Q: What is the target?

A: It is a predicted transcriptional regulator from Faecalibacterium, possibly just one domain of it, and the binder is a nanobody. All structures and binding outcomes here are computed by a model rather than measured.

Q: The target sequence is: MIATTRCKGGREQVREYLIEAREKAGLTQQDVANRIGISRQYYQMVETGERQKRMDLSLAGGLSVVLNIPIAEIVQRESAAQESERQEGGAHDAET

The starting nanobody is: QVQLQESGGGLVQAGGSLRLSCAASGSISSALIMTWYRQAPGKQREWVATMFSSGTLDYASSVEGRFTLSRDNAKNTVYLQMNSLKPEDTAVYYCNLLTLSGRYWGQGTQVTVSS

A model of the two together, with the target as the first chain:
Amino acid sequence: MIATTRCKGGREQVREYLIEAREKAGLTQQDVANRIGISRQYYQMVETGERQKRMDLSLAGGLSVVLNIPIAEIVQRESAAQESERQEGGAHDAET
Amino acid sequence: QVQLQESGGGLVQAGGSLRLSCAASGSISSALIMTWYRQAPGKQREWVATMFSSGTLDYASSVEGRFTLSRDNAKNTVYLQMNSLKPEDTAVYYCNLLTLSGRYWGQGTQVTVSS
Repeated sequence: MIATTRCKGGREQVREYLIEAREKAGLTQQDVANRIGISRQYYQMVETGERQKRMDLSLAGGLSVVLNIPIAEIVQRESAAQESERQEGGAHDAET
Repeated sequence: QVQLQESGGGLVQAGGSLRLSCAASGSISSALIMTWYRQAPGKQREWVATMFSSGTLDYASSVEGRFTLSRDNAKNTVYLQMNSLKPEDTAVYYCNLLTLSGRYWGQGTQVTVSS
């Protein structure tokens, strides 16, 4: 898997930092989903970037608490992903 | 510092409706996520529906289209409107609030759906 850079139009931006934090904590996707209060499938899509393309701030806070990720790191990662998506989407959003 | 109180449970026939309330006492400004769970006798607690403090909503597939969350900020109350109830919805329903300082649970309210 390409870590942060992705071919245009091919894939969602995977949130590898969530995956790494979850694995470091020894948690399954189901464990995180239960602690947050969402379905495992929805949480999986948050990790793959298919859902929460602009992450809800309350979810970010909840992930910070559940996964022990500093809130500043979540903000930095999400801001970088949003900047990347805007550059990519702004050129051809209507065609994809 | 936050206390949660569920209400609105009861006995209803299949196909009927109930509205559950979860009223919070105290400040909920640090609240991140409010969640309804349910637990039937002899079963594990099951996630039902979630409201992020931003207003974004999510539902378990077993209730989507039948259950609706809403909020009255003036009363610090979240509602779960349950329509088209089925016997399988019979459970004790709990509200839960995840905050920066901890997780708070209500006492639960019984919902019984007869066939």

Where do they meet?

A: With each chain numbered sequentially, the target's site includes Asn34, Arg35, Ile36, Tyr42, Ser58, Leu59, Gly61, Gly62, Val65 and Val66 in helices, and Gly37, Ile38, Ser39, Gln52 and Asp56 in loops. The nanobody meets it with all three CDR loops and with framework residues Tyr37 and Trp47.

Q: Each round mutates the running best, initially the starting nanobody. What does F52M do in CDR2?

A: Predicted affinity is higher, so the mutation is kept. Phe52 packs against the target's Ile38, Ser58 and Leu59, whereas Met52 retains only Leu59, and the binder's Ile33 loses contact with target Ile36. The contacts don't explain the gain, though a flexible chain may fit here more comfortably than a rigid ring.

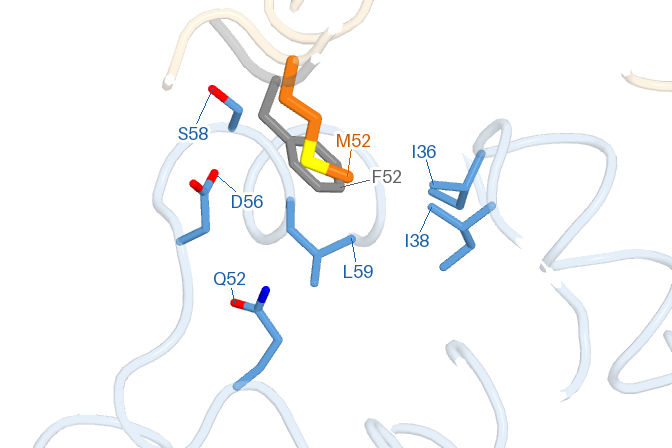
F52M, with the old side chain gray, the new one orange and target residues, including Ile38, Ser58 and Leu59, blue. Dashes in these pictures mark polar contacts in a single prediction; the text counts only contacts that most of the models share.

Q: What about S54L, in the same loop?

A: It lowers predicted affinity and is dropped. Ser54 hydrogen-bonds to the target's Asp56. Leucine rests against that aspartate and target Leu57 instead, while the binder's Leu98 loses contact with target Gly62. A hydrocarbon is probably a poor replacement for a hydroxyl beside a carboxylate.

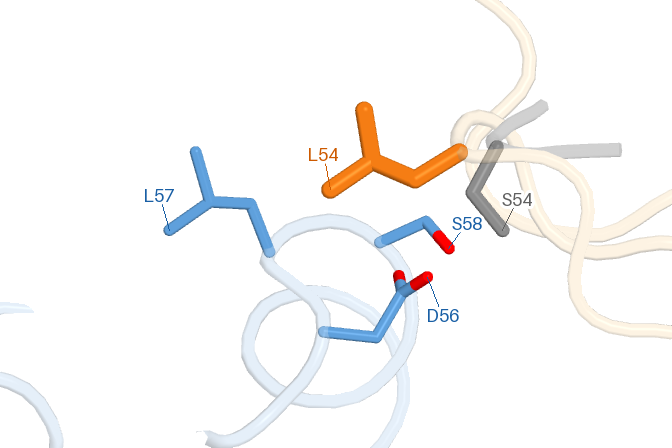
S54L with target Asp56, Leu57 and Ser58.

Q: How does D58S fare, also in CDR2?

A: Predicted affinity rises, and this becomes the running best. The aspartate only grazes target Ile38 and Ser39, and the serine is similarly remote from Gly37 and Ile38. The binder's Ile33 regains target Ile36, while its Ser53 loses a hydrogen bond to target Ser58. Removing a charge near a hydrophobic side chain may be what helps.

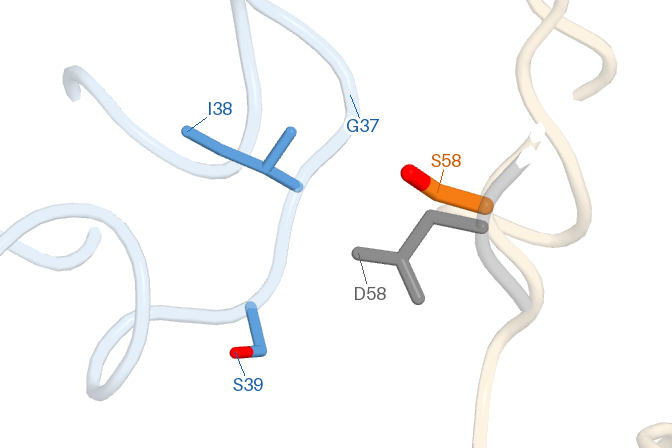
D58S with target Gly37, Ile38 and Ser39.

Q: And T56F, nearby in CDR2?

A: The mutation is carried forward with higher predicted affinity. Thr56 hardly reaches the target's Asp56, but Phe56 packs against target Tyr42, and the binder's Ser53 recovers its hydrogen bond to target Ser58. The new contact between aromatic rings plausibly buries more nonpolar surface.

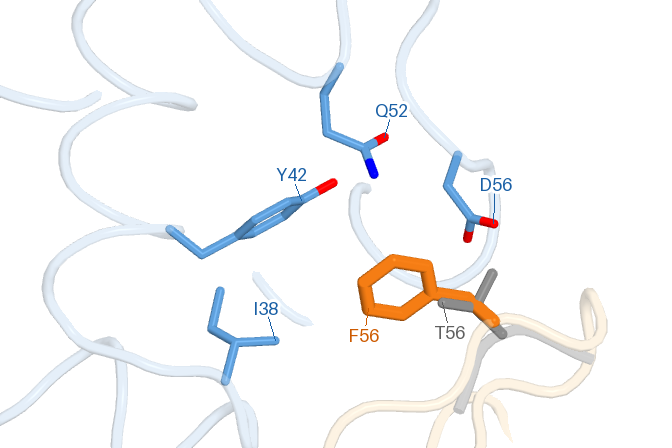
T56F with target Ile38, Tyr42, Gln52 and Asp56.

Q: What happens with L98H, in CDR3?

A: Predicted affinity is much lower, so leucine stays. Leu98 lies against the target's Gly62 and Val65, where the glycine lets a side chain come close to the helix. Histidine trades that packing for a hydrogen bond to the backbone of target Arg35. A polar ring seems ill suited to this nonpolar patch.

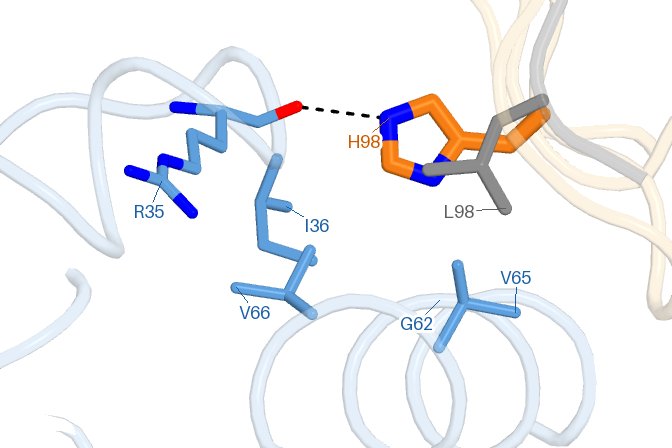
L98H with target Arg35, Gly62, Val65 and Val66.

Q: What does I33P do in CDR1?

A: It brings far lower predicted affinity and is discarded. Ile33 packs against the target's Ile36. With proline there is no reliable prediction of how the proteins meet, so new contacts can't be described. Proline restricts the backbone and lacks an amide hydrogen, which could disturb the binder's local shape.

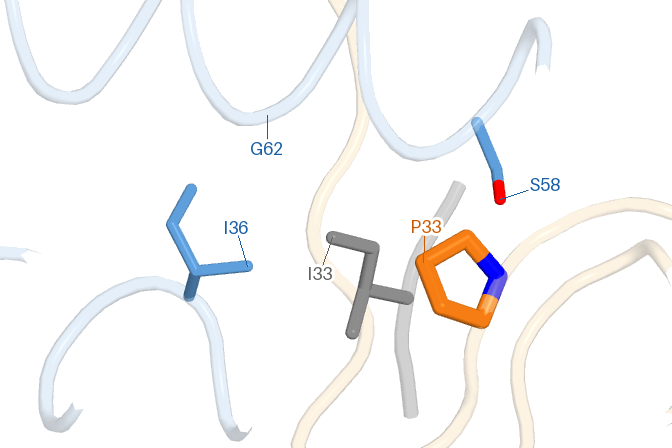
I33P with target Ile36, Ser58 and Gly62.

Q: Back in CDR3, how does L98W compare?

A: Predicted affinity falls sharply, and the running best is unchanged. Tryptophan keeps leucine's contacts with target Gly62 and Val65 and adds Val66. However, the binder's Tyr37 stops packing on target Asn34, and its Arg103 on target Arg35. The bulk may push neighbors apart. Taken with histidine, this suggests a preference for a compact aliphatic side chain.

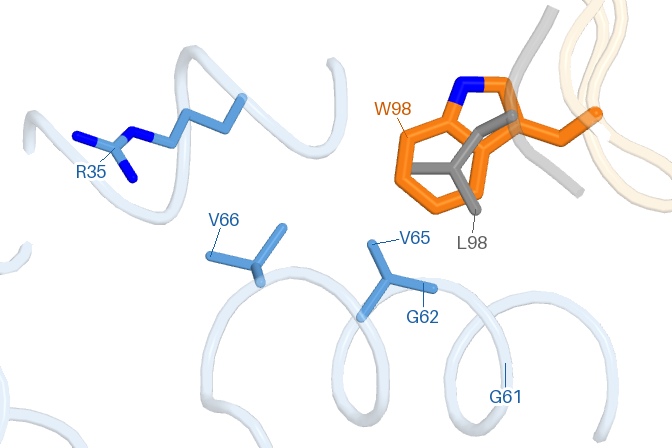
L98W with target Gly62, Val65 and Val66.

Q: What comes of S58T in the binder's CDR2?

A: Predicted affinity is about the same, so serine remains. Threonine's extra methyl group turns a glancing contact with target Ile38 into packing, and the binder's Arg103 gains a hydrogen bond to the backbone of target Arg35. Neither yields a clear advantage.

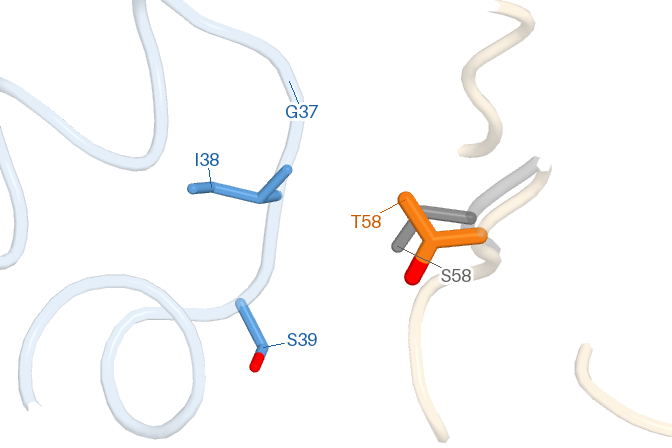
S58T with target Gly37, Ile38 and Ser39.

Q: And I33L, in CDR1?

A: Predicted affinity is lower, and isoleucine is retained. Both isomers pack against target Ile36. Elsewhere, the binder's Met52 shifts from target Ser58 to Asp56, and its Arg103 exchanges packing on target Arg35 for a hydrogen bond to that residue's backbone. Moving the branch point apparently changes the fit, so hydrophobicity alone seems insufficient.

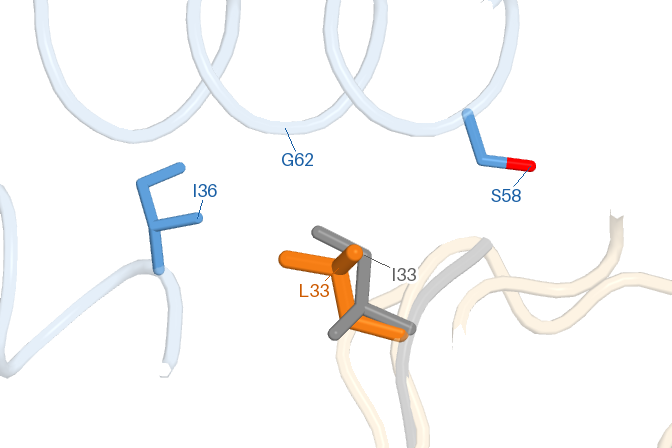
I33L with target Ile36, Ser58 and Gly62.

Q: What is the effect of S54E in CDR2?

A: This one is set aside with lower predicted affinity. Glutamate loses serine's hydrogen bond to target Asp56 and scarcely contacts it, perhaps because both are negative. The binder's Phe56 picks up target Ile38, and its Arg103 again swaps packing for a backbone hydrogen bond at target Arg35. Leucine and glutamate both forfeit the bond to Asp56, the likely common cause.

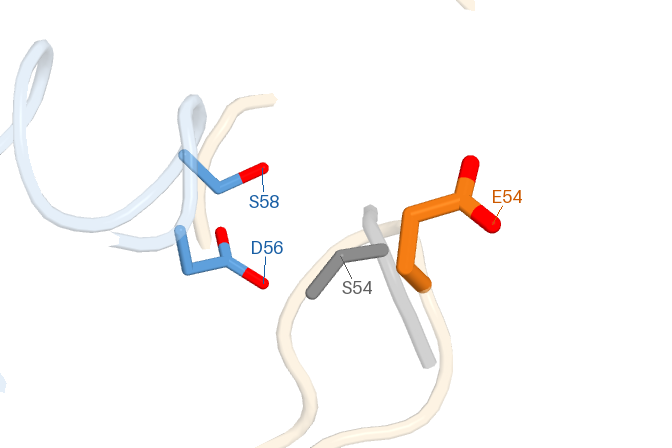
S54E with target Asp56 and Ser58.

Q: How does I33Y do in CDR1?

A: Predicted affinity is far lower, so Ile33 stays. In place of isoleucine's packing against target Ile36, the prediction offers no trustworthy arrangement of the complex. The ring may be too large for the space, but there are no dependable contacts to confirm that.

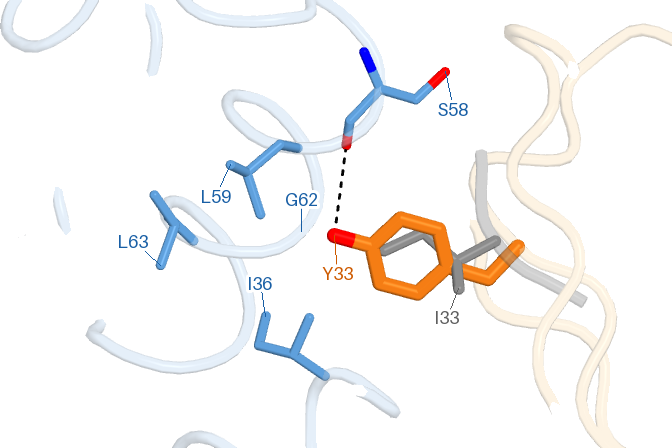
I33Y with target Ile36, Ser58, Leu59 and Gly62.

Q: And I33G, at the same position?

A: Glycine also gives much lower predicted affinity and is not kept. The packing against target Ile36 disappears, and the nanobody docks differently, with Gly33 just brushing target Val65. The isoleucine side chain probably helps set the binder's orientation.

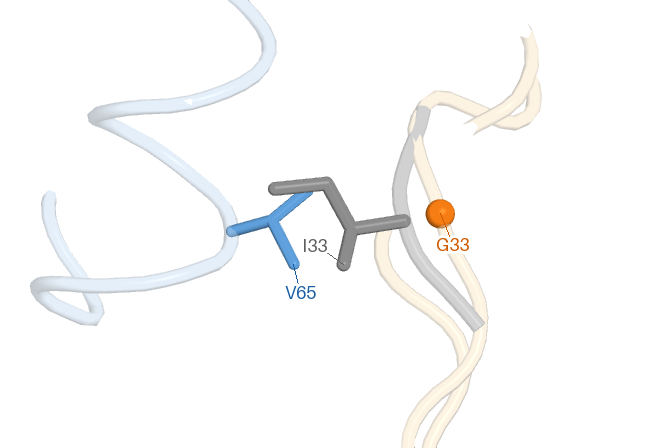
I33G near target Val65, with the old binder laid onto the new pose.

Q: What does T99N do in CDR3?

A: It raises predicted affinity and joins the running best. Threonine and asparagine both make only marginal contact with target Val65, so the contacts don't account for the gain. An effect on the loop's own conformation is possible.

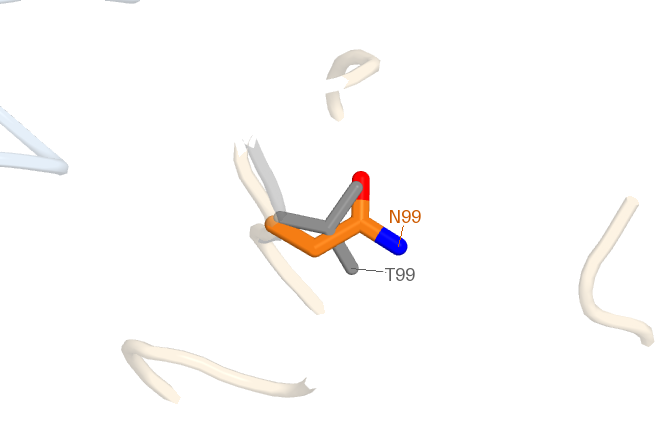
T99N, with no target residue close enough to be drawn.

Q: With Asn99 in place, what does I33Y do?

A: Predicted affinity is again much lower, and the mutation is dropped. Tyrosine keeps isoleucine's contact with target Ile36, packs on Ser58, Leu59 and Gly62, and hydrogen-bonds to the backbones of Ser58 and Leu59. The binder's Trp47 and Arg103 gain hydrogen bonds too. But its Leu32 loses target Ser58 and its Leu98 loses target Gly62, suggesting that the ring makes its contacts by displacing neighbors.

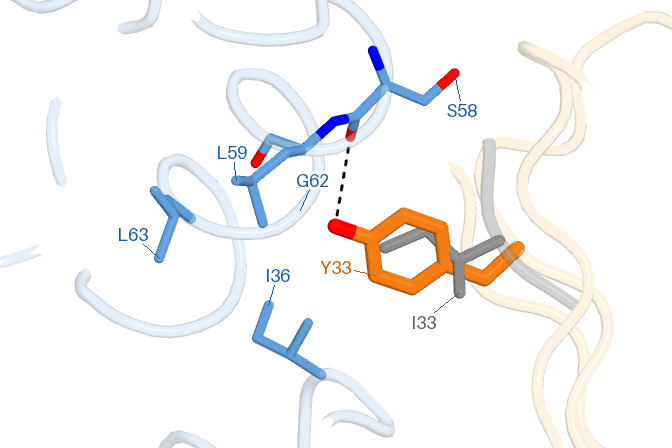
I33Y in the Asn99 design, with target Ile36, Ser58, Leu59 and Gly62.

Q: What about S58Y in the binder's CDR2?

A: There is little change in predicted affinity, and serine stays. Tyrosine packs against target Ile38 and Tyr42, beyond serine's light contacts, but the binder's Phe56 loses Tyr42 and its Leu32 loses target Ser58. One ring seems to replace another. Since serine, threonine and tyrosine fare alike, being uncharged may matter more here than size.

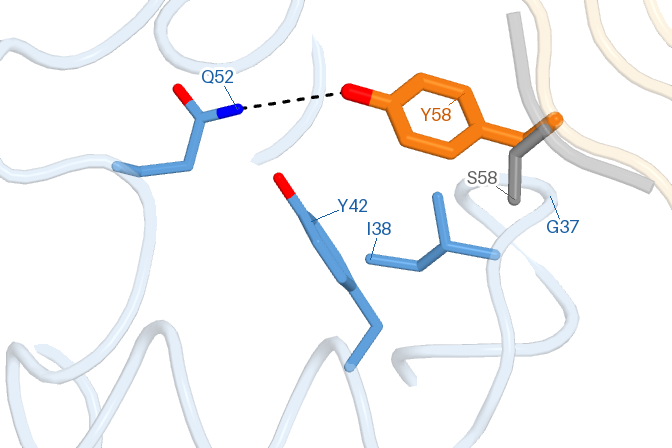
S58Y with target Gly37, Ile38, Tyr42 and Gln52.

Q: How does N99R turn out in CDR3?

A: Predicted affinity is lower, leaving asparagine in place. Arginine, like asparagine, only skims target Val65. The binder's Arg103 is no longer close to the like charge of target Arg35, which ought to help if anything, so the contacts leave this loss unexplained.

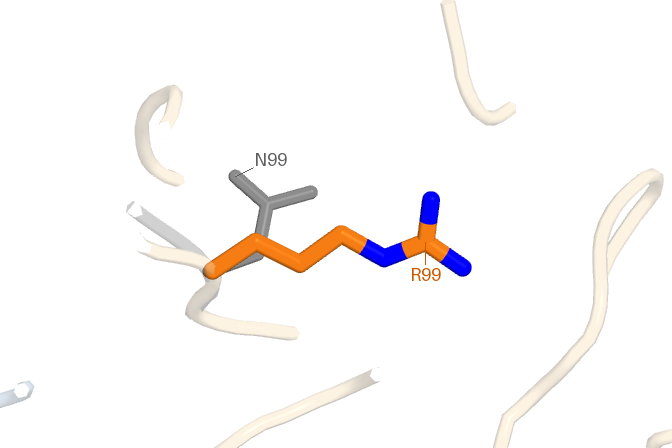
N99R, with no target residue near enough to be shown.

Q: And L100M, next door?

A: Predicted affinity is essentially unchanged, so leucine is kept. Both side chains pack against target Gly61, which suggests that either of these similarly sized nonpolar residues can cover that part of the helix.

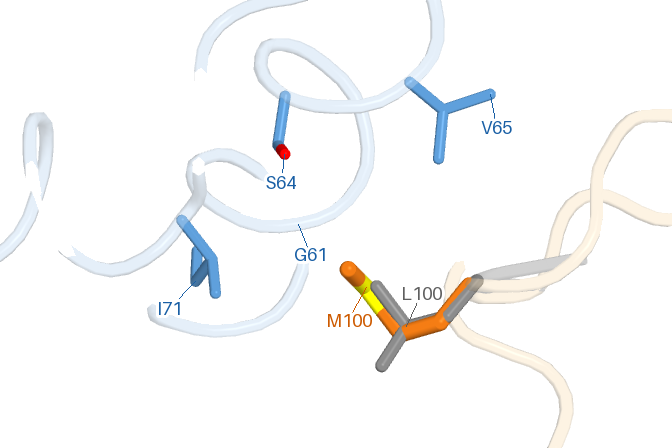
L100M with target Gly61, Ser64, Val65 and Ile71.

Q: Which design is best overall?

A: The one carrying F52M, T56F, D58S and T99N. Its predicted affinity is far higher than the starting nanobody's, and its interface is modelled with confidence.

Its sequence is: QVQLQESGGGLVQAGGSLRLSCAASGSISSALIMTWYRQAPGKQREWVATMMSSGFLSYASSVEGRFTLSRDNAKNTVYLQMNSLKPEDTAVYYCNLLNLSGRYWGQGTQVTVSS

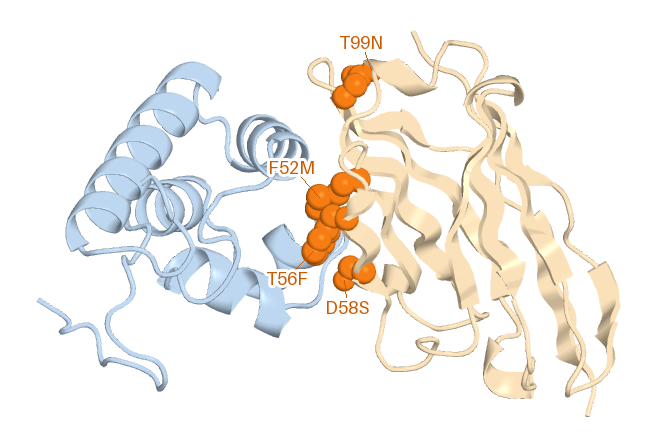
The final complex, with the target pale blue, the binder pale orange and side chains that differ from the start as orange spheres.

Q: So what does this target want from a binder?

A: The predictions favor closely fitted aliphatic side chains against its helices. The most sensitive binder positions tested are Ile33, against target Ile36, and Leu98, against target Gly62 and Val65. Leu32 and either leucine or methionine at 100 cover target Gly61.

In CDR2, they favor methionine at 52 against target Leu59, an aromatic ring at 56 against target Tyr42, serine at 54 to hydrogen-bond with target Asp56, and an uncharged residue at 58. Asparagine is preferred at 99 in CDR3, for unclear reasons. The binder's Tyr37, Trp47 and Thr50 hydrogen-bond to the target backbone at Asn34 and Gly37, and its Ser53 to target Ser58, though none was varied.

The predictions argue against rings at binder positions 33 and 98, glycine or even leucine at 33, losing the hydroxyl at 54, and arginine at 99. Extra contacts that come at a neighbor's expense are not what they reward.